The site on UPF0179 protein DRN99_00975, from a Thermoproteota archaeon, is crowded with arginines and lysines, with a few valines and a phenylalanine among them. An antibody Fv must accommodate both the charged tips of those long side chains and their greasy stems. All structures and binding outcomes here are computed predictions, not measurements.

Target: MGKVTLIGKLQARVGWEFIFLGEATACKRCRLRAVCVESLQPERRYTIKNVKRRVFKCQLHGEVVAVEVEPSPLEVAMESRSVHEGAVTQFIEQNCGIACWNKSLCKPVGLPSGTKVKVESDLGEIDCPLGRNLRKCRVIPL

Starting Fv: VH: QVQLQESGPGLVEPSGTLSLTCAVSGGSSNPHLAWTWVRQTPGTGLEWIGEILPSGDTFYNPSLKSRVTISVDKSKNQFSLKLSSVIAADTAAYYCARIDLLEDQFDYWGQGTLVTVSS VL: DIQMTQSPSSLSASVGDRVSITCRASQNILTAFNWYQQKPGKAPKLLINAASYRASGVPSRVSGSGSGTDFTLTISSLQSEDFATYYCQQLNYDGLTFGQGTKVEIK

In silico complex, binder last:
Amino acid sequence: MGKVTLIGKLQARVGWEFIFLGEATACKRCRLRAVCVESLQPERRYTIKNVKRRVFKCQLHGEVVAVEVEPSPLEVAMESRSVHEGAVTQFIEQNCGIACWNKSLCKPVGLPSGTKVKVESDLGEIDCPLGRNLRKCRVIPL
Amino acid sequence: QVQLQESGPGLVEPSGTLSLTCAVSGGSSNPHLAWTWVRQTPGTGLEWIGEILPSGDTFYNPSLKSRVTISVDKSKNQFSLKLSSVIAADTAAYYCARIDLLEDQFDYWGQGTLVTVSS
Amino acid sequence: DIQMTQSPSSLSASVGDRVSITCRASQNILTAFNWYQQKPGKAPKLLINAASYRASGVPSRVSGSGSGTDFTLTISSLQSEDFATYYCQQLNYDGLTFGQGTKVEIK
């Protein structure tokens, strides 16, 4: 279930979250690349669940440790017709072209459009300025 | 249980190519491993030759890099070592081994095989 | 490249003695460092992972310490099965290196 990666020792705290940005150029020639980057998807949010004891030397970050992570749950906007609690569906970001208070729900950081998600909870109606029928949902990325 | 076993000619002529195969049996679907060659002489002790990851990426000892190729044959569950242009100093016991990259340690070794470079 | 220098290259000791083997890295390697034991005709066996953690089955009389550049393996009361050659090893993002070994012999 858990994915493994390497993260800076000072940031390796159970319950902490991070956005995985992908590999740096230096990582292409690193023996530990498979441990560090291959389990994760770029631009996705992860929560640290367990910190392992082994310390590694990293060319970019100095001291890193192995952690077990899971995709972080997020609150997002979904079209009402697509919301079924417990269902697996694709998250599609809302592209309305205006700036509004719901941007973080419609275009969440750490959840790219097209990502498979499990709908955990329907948290109620979103007040959309364009009158769209949107629900605030807690989702678990897959 | 993972088991590793080296095979190949025990005698190689100078300037020829040393060629060894490691057969892998048993094991797990560990995604964080490296398949490795190490050699040993009484004069130089243990020397890491290089490794190949499941991705096909290779890492070699800089002192040997120009002469070394490590490859994997997934269909036969084997990986191999070729060392070209051998000299007397390449006479050694050769081990195949596996590294657990997450624990950063060798976790399984072969029994070793002696390769002699001599005319 | 990172060099690992072991001291001494050999030592003679009696059963019951305390012995220490040191290893120095040419640069800071944190605790990315292991100790191995090797007996004649056998593959090396992991003793200590990450500078100080005993591998499974390693008796408590064997311990490791250090971080950075200076590392020590200590056997507090030498037993007959401890007469062997010991190797330190660093692991880095671009490769790994063994020390040249320390032979522990019966006096």
């Amino acid at each position: 279930m858990g994915k493994v990666t390497l993260i800076g020792k000072l940031q390796a705290r159970v319950g902490w979250e991070f956005i995985f940005l992908g590999e740096a150029t230096a990582c292409k020639r690193c023996r530990l690349r498979a441990v560090c980057v291959e389990s994760l998807q770029p631009e996705r949010r992860y929560t640290i669940k367990n910190v392992k004891r082994r310390v590694f030397k990293c060319q970019l970050h100095g001291e890193v440790v192995a952690v077990e992570v899971e995709p972080s749950p997020l609150e997002v906007a979904m079209e009402s017709r697509s919301v079924h609690e417990g269902a697996v569906t694709q998250f599609i970001e809302q592209n309305c072209g205006i700036a509004c208070w719901n941007k973080s729900l419609c275009k969440p950081v750490g959840l790219p459009s097209g990502t498979k998600v499990k709908v955990e909870s329907d948290l109620g109606e979103i007040d959309c300025p364009l009158g769209r029928n949107l629900r605030k949902c807690r989702v678990i990325p897959l | 249980q993972v088991q590793l076993q080296e095979s190949g000619p025990g005698l190689v002529e100078p300037s020829g190519t040393l060629s060894l195969t490691c057969a892998v049996s048993g094991g797990s679907s560990n995604p964080h491993l490296a398949w490795t060659w190490v050699r040993q002489t009484p004069g130089t002790g243990l020397e890491w030759i290089g490794e190949i990851l499941p991705s096909g990426d290779t890492f070699y000892n800089p002192s040997l890099k120009s002469r070394v190729t490590i490859s994997v044959d997934k269909s036969k569950n084997q990986f191999s070592l070729k060392l070209s242009s051998v000299i007397a100093a390449d006479t050694a016991a050769y081990y195949c081994a596996r590294i657990d990259l997450l624990e950063d340690q060798f976790d399984y070794w072969g029994q070793g095989t002696l390769v002699t470079v001599s005319s | 490249d990172i060099q690992m220098t072991q001291s001494p290259s050999s030592l003679s000791a009696s059963v019951g003695d305390r012995v220490s083997i040191t290893c120095r890295a040419s640069q800071n390697i944190l605790t990315a460092f292991n100790w191995y034991q090797q007996k004649p005709g056998k593959a090396p066996k992991l003793l200590i992972n990450a500078a100080s953690y005993r591998a499974s089955g390693v008796p408590s009389r064997v311990s490791g310490s250090g971080s950075g550049t200076d590392f020590t393996l200590t056997i507090s009361s030498l037993q007959s099965e401890d007469f062997a050659t010991y190797y330190c090893q660093q692991l880095n993002y671009d490769g790994l290196t063994f020390g040249q070994g320390t032979k522990v012999e019966i006096k």

Numbering is sequential along each chain, and residues without a heavy-chain or light-chain label belong to the target.

## Design 1: The CDR3 loops

Heavy-chain E103I replaces a glutamate that grazes Arg53 and Arg54, and light-chain L96Q a leucine that grazes Arg31. The result is a large predicted loss. Neither new side chain makes much contact, and heavy-chain Asp104 loses its salt bridge to Arg54. Removing an acid beside two arginines may contribute.

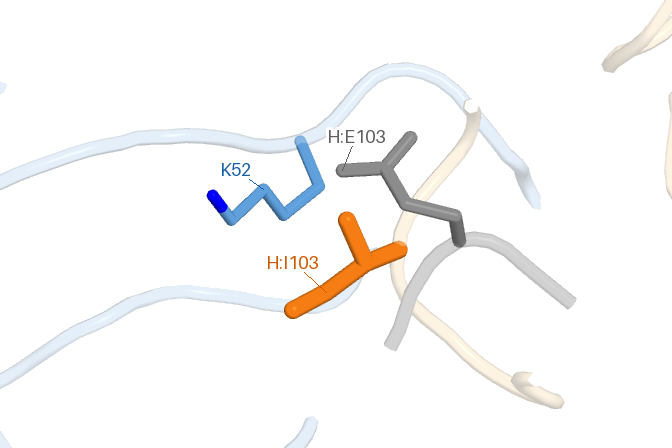
Heavy-chain E103I and Lys52, with the old binder laid onto the new pose (old side chain gray, new orange, target blue). In every panel, a dashed line is a polar contact in that particular model; some don't hold up in repeat predictions, and the text doesn't count them.

## Design 2: Light-chain 30 and 94

Light-chain L30H changes a leucine lying against Val55, Lys57 and Glu63, while light-chain D94G removes an aspartate at the edge of Arg31. The predicted effect is strongly negative. No reliable pose emerges, so contacts cannot explain it.

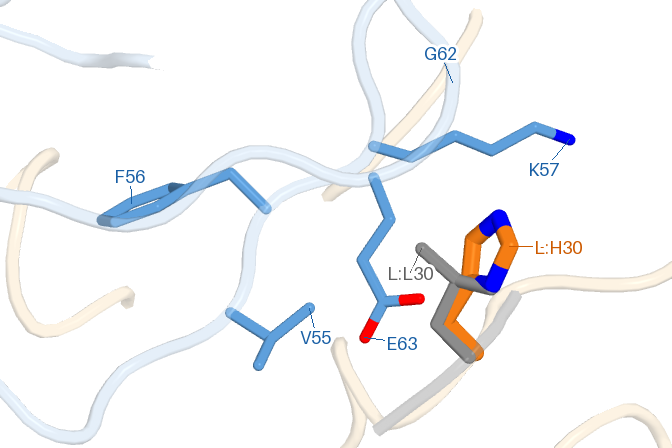
Light-chain L30H, laid onto the earlier pose, beside Val55, Lys57 and Glu63.

## Design 3: Light-chain 49 and 93

Light-chain N49Y replaces a framework asparagine hydrogen-bonded to Arg54. Light-chain Y93R replaces a tyrosine that touches Gln59 and pairs backbones with Arg31. Together they bring a large predicted loss. The new arginine keeps the pairing and adds hydrogen bonds to Gln59 and the Ala26 backbone, but the new tyrosine only rests against Arg54. The lost bond and added positive charge may outweigh those contacts.

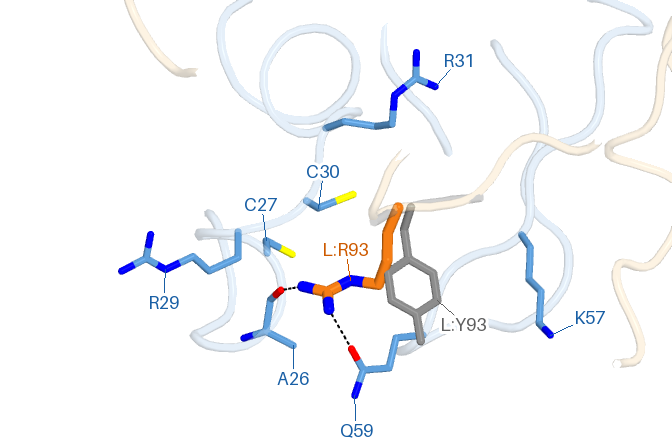
Light-chain Y93R among Ala26, Cys30, Arg31 and Gln59.

## Design 4: Three aspartates and a tyrosine

Heavy-chain D57W replaces an aspartate skimming Arg33, and heavy-chain D104N one that touches Phe56 and forms salt bridges with Arg31 and Arg54. Light-chain Y53S removes a ring from Arg53, and light-chain D94N alters a marginal neighbor of Arg31.

This is a predicted gain, and it becomes the running best. The tryptophan lies against Lys28 and Arg33, and heavy-chain Ser55 gains a hydrogen bond to Glu38. Heavy-chain Asn104 keeps only Phe56, light-chain Ser53 makes no lasting contact, and light-chain Asn94 stays peripheral. An indole suits long cationic side chains and may offset the lost bridges, though no mutation is tested alone.

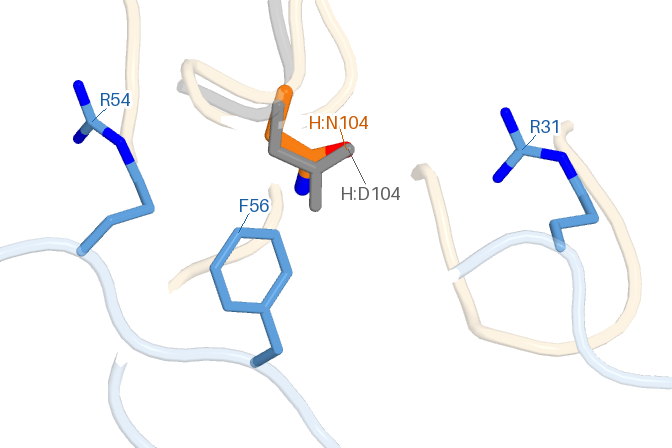
Heavy-chain D104N with Arg31, Arg54 and Phe56.

## Design 5: CDR-H2 and CDR-L3

Heavy-chain L53N changes a leucine resting on Arg33, and light-chain N92D a residue with a backbone hydrogen bond to Arg31. The predicted effect is positive, and both mutations join the running best. The asparagine touches Ala34 and hydrogen-bonds to Glu38, while the aspartate retains the backbone bond. The extra polar contact, the negative charge near a basic surface, or both could be responsible.

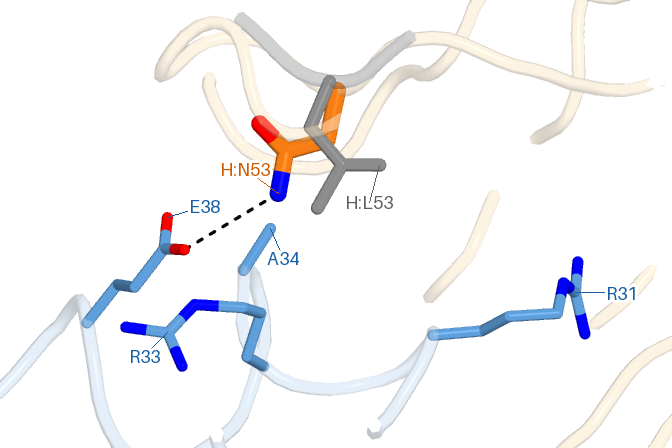
Heavy-chain L53N beside Arg33, Ala34 and Glu38.

## Design 6: Four loops

Heavy-chain P31M, W57Y and N104H change residues that respectively graze Ala34, cover Lys28 and Arg33, and touch Phe56. Light-chain Y93L replaces a ring now contacting Cys30, Lys57, Cys58 and Gln59. A large predicted loss follows. The methionine reaches Glu38 and the histidine keeps Phe56, but the new tyrosine hardly meets Lys28 or Arg33, and the leucine packs against Lys57 alone. Shrinking two aromatic surfaces is the likely cost.

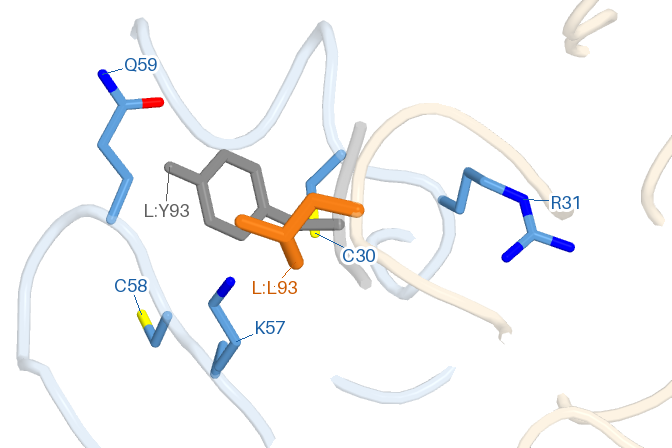
Light-chain Y93L with Cys30, Lys57, Cys58 and Gln59.

## Design 7: CDR-H3 and CDR-L2

Heavy-chain L101Q and L102Q replace one leucine on Val35 and another on Val4 and Lys52. Heavy-chain E103W removes a glutamate now salt-bridged to Arg54, and light-chain A50L enlarges an alanine against that arginine. The predicted effect is strongly negative, and the complex cannot be placed with confidence. Lost nonpolar packing, lost charge pairing and crowding are all possible causes.

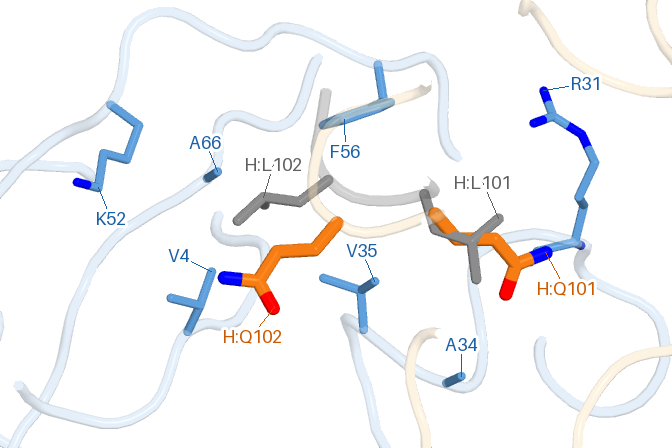
Heavy-chain L101Q and L102Q near Val4, Val35 and Lys52.

## Design 8: A histidine and three asparagines

Heavy-chain H32W changes a contact with Val35, and heavy-chain N53I the partner of Ala34 and Glu38. Light-chain N28W and N49Y replace residues hydrogen-bonded to Lys57 (through backbone) and Arg54, respectively. The outcome is a predicted loss. The heavy-chain tryptophan meets Val4, the isoleucine Arg33 and Ala34, and the tyrosine Arg54, but all three asparagines' hydrogen bonds disappear. Bulk seems a poor substitute for them.

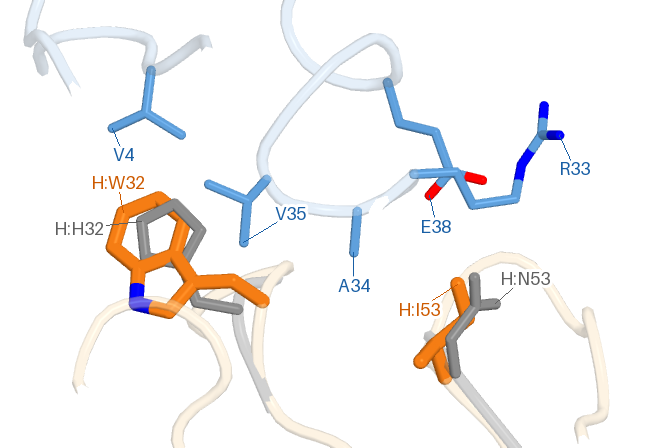
Heavy-chain N53I and H32W with Val4, Arg33, Val35 and Glu38.

## Design 9: Beside Arg31 and Arg54

Heavy-chain I99K changes an isoleucine just within reach of Arg31, and light-chain N49L the amide bonded to Arg54. The predicted loss is large. With no dependable pose, we can only suspect repulsion between the lysine and Arg31, or the leucine's inability to accept a side-chain hydrogen bond.

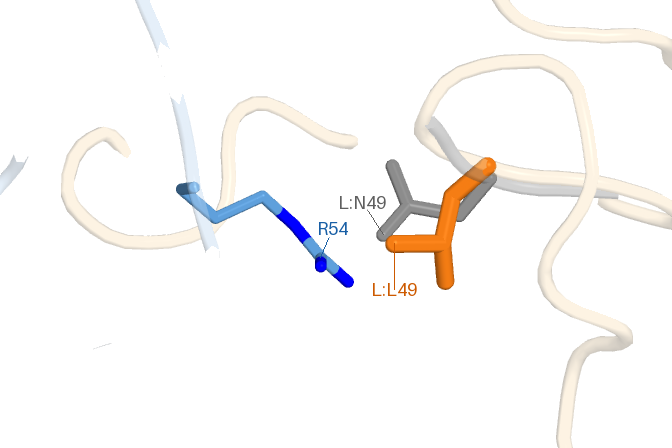
Light-chain N49L, laid onto the earlier pose, beside Arg54.

## Design 10: Neighbors in CDR-L3

Light-chain D92E and Y93W enlarge the two residues that make backbone hydrogen bonds with Arg31, the tyrosine also covering Cys30 and Lys57 through Gln59. Predicted binding is essentially unchanged, and the running best stays. Both backbone bonds survive. The glutamate adds a salt bridge to Lys57, while the tryptophan trades Lys57 and Cys58 for Arg29, and light-chain Gln27 loses its bond to Lys57. These exchanges apparently cancel.

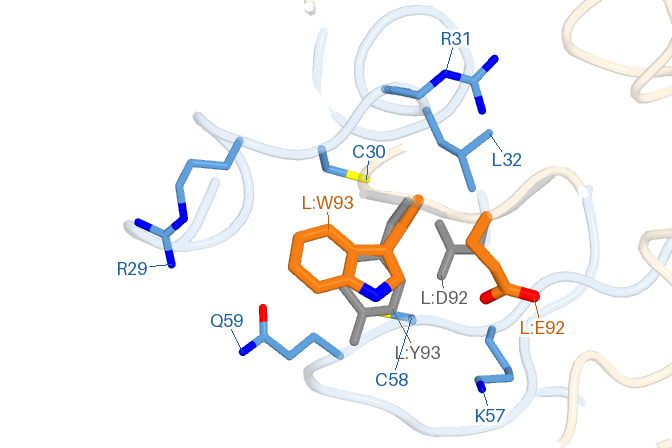
Light-chain Y93W and D92E with Arg29, Cys30, Arg31 and Lys57.

## Design 11: CDR-H3 and two light-chain loops

Heavy-chain L101T and L102R replace the leucines on Val35, Val4 and Lys52. Light-chain N28Y changes a backbone partner of Lys57, and light-chain Y93R the ring over Cys30 and Gln59. The predicted effect is strongly negative. The Fv docks differently, with the threonine at Leu10 and His61 and the other three lacking stable contacts. Two extra arginines plausibly disfavor the original basic site.

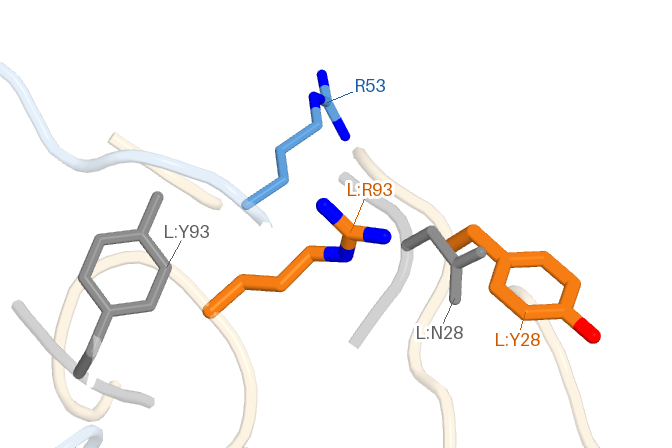
Light-chain Y93R and N28Y with Arg53, the old binder laid onto the new pose.

## Design 12: Heavy-chain 51 and 102

Heavy-chain E51D shortens a glutamate that lies along Arg31 and pairs with its charge. Heavy-chain L102E replaces the leucine on Val4 and Lys52. The pair gives a predicted loss. The aspartate keeps the salt bridge but loses the packing, while the new glutamate still touches Val4 and bridges to Lys52. That bridge may not repay the lost packing and the cost of desolvating a carboxylate beside valine.

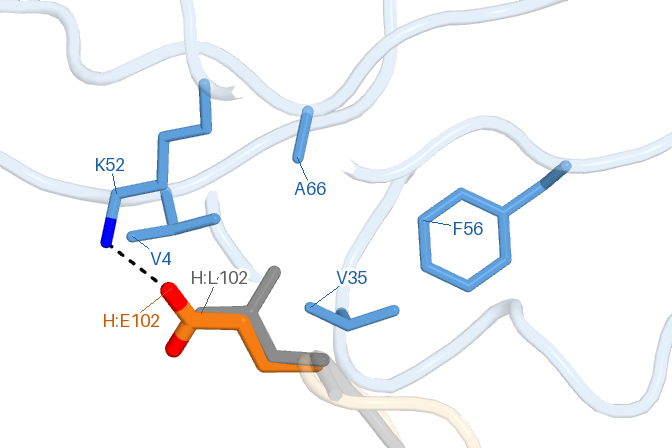
Heavy-chain L102E among Val4, Lys52 and Phe56.

## Design 13: Two light-chain leucines

Light-chain L30T shortens the leucine against Lys57 and Glu63, and light-chain L96F enlarges the one brushing Arg31. A large predicted loss results, without a trustworthy pose to explain it. Each position has now changed twice with large predicted losses, though never alone.

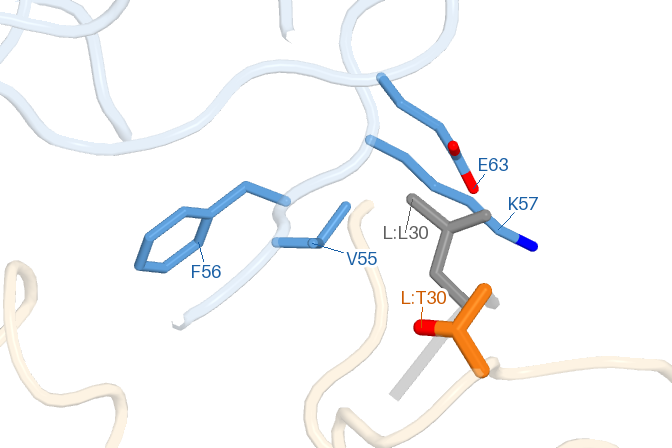
Light-chain L30T beside Val55, Lys57 and Glu63.

## Design 14: Across the heavy-chain loops

Heavy-chain P31T changes the proline near Ala34, and heavy-chain F59I a ring spanning Arg29, Cys30, Arg31 and Arg33. Heavy-chain L101N and L102I replace the leucines on Val35, Val4 and Lys52. The predicted effect is negative. The threonine hydrogen-bonds to Ser39 and the asparagine to Arg31, and heavy-chain Ile102 keeps its partners and adds Met1. However, heavy-chain Ile59 reaches only Arg31, and Val35 loses its packing, which probably outweighs the additions.

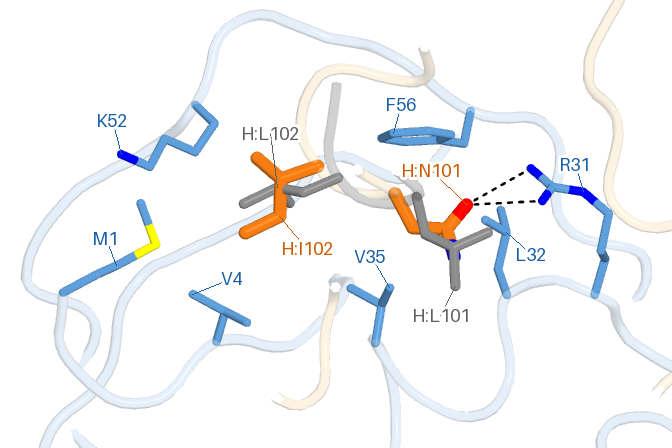
Heavy-chain L102I and L101N with Val4, Arg31, Val35 and Lys52.

## What the target wants

Design 5 is the overall best, a large predicted gain over the start with a confidently modeled interface. It carries heavy-chain L53N, D57W and D104N, and light-chain Y53S, N92D and D94N.

Final Fv: VH: QVQLQESGPGLVEPSGTLSLTCAVSGGSSNPHLAWTWVRQTPGTGLEWIGEINPSGWTFYNPSLKSRVTISVDKSKNQFSLKLSSVIAADTAAYYCARIDLLENQFDYWGQGTLVTVSS VL: DIQMTQSPSSLSASVGDRVSITCRASQNILTAFNWYQQKPGKAPKLLINAASSRASGVPSRVSGSGSGTDFTLTISSLQSEDFATYYCQQLDYNGLTFGQGTKVEIK

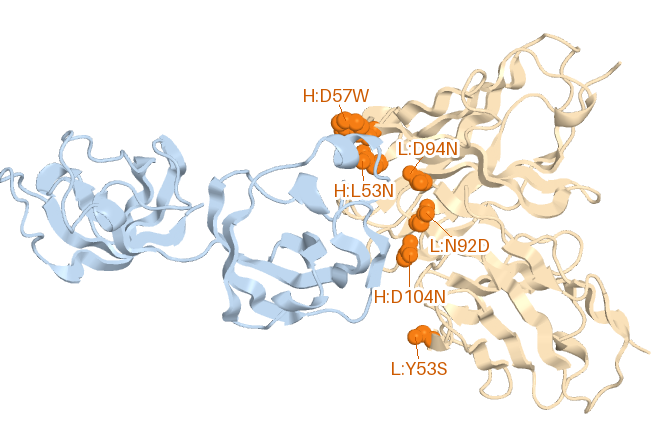
The final complex, target pale blue and binder pale orange, with side chains that differ from the start as orange spheres.

Because mutations always come in groups, preferences at single positions are inferences. The predictions favor broad aromatics over the basic loops: heavy-chain Trp57 and Phe59, and tyrosine or tryptophan at light-chain 93. They favor aliphatic side chains at heavy-chain 101 and 102, against Val35 and Val4, and at light-chain 30, along Lys57. The preferred polar groups have specific partners: heavy-chain Glu51 for Arg31, heavy-chain Glu103 and light-chain Asn49 for Arg54, and heavy-chain Asn53 and Ser55 for Glu38, with light-chain 92 and 93 holding Arg31 through backbone bonds.

The predictions disfavor adding positive charge, shrinking those aromatics, and replacing hydrogen-bonding asparagines with bulky groups. Even on this basic surface, they give no reason to trade packing for another salt bridge.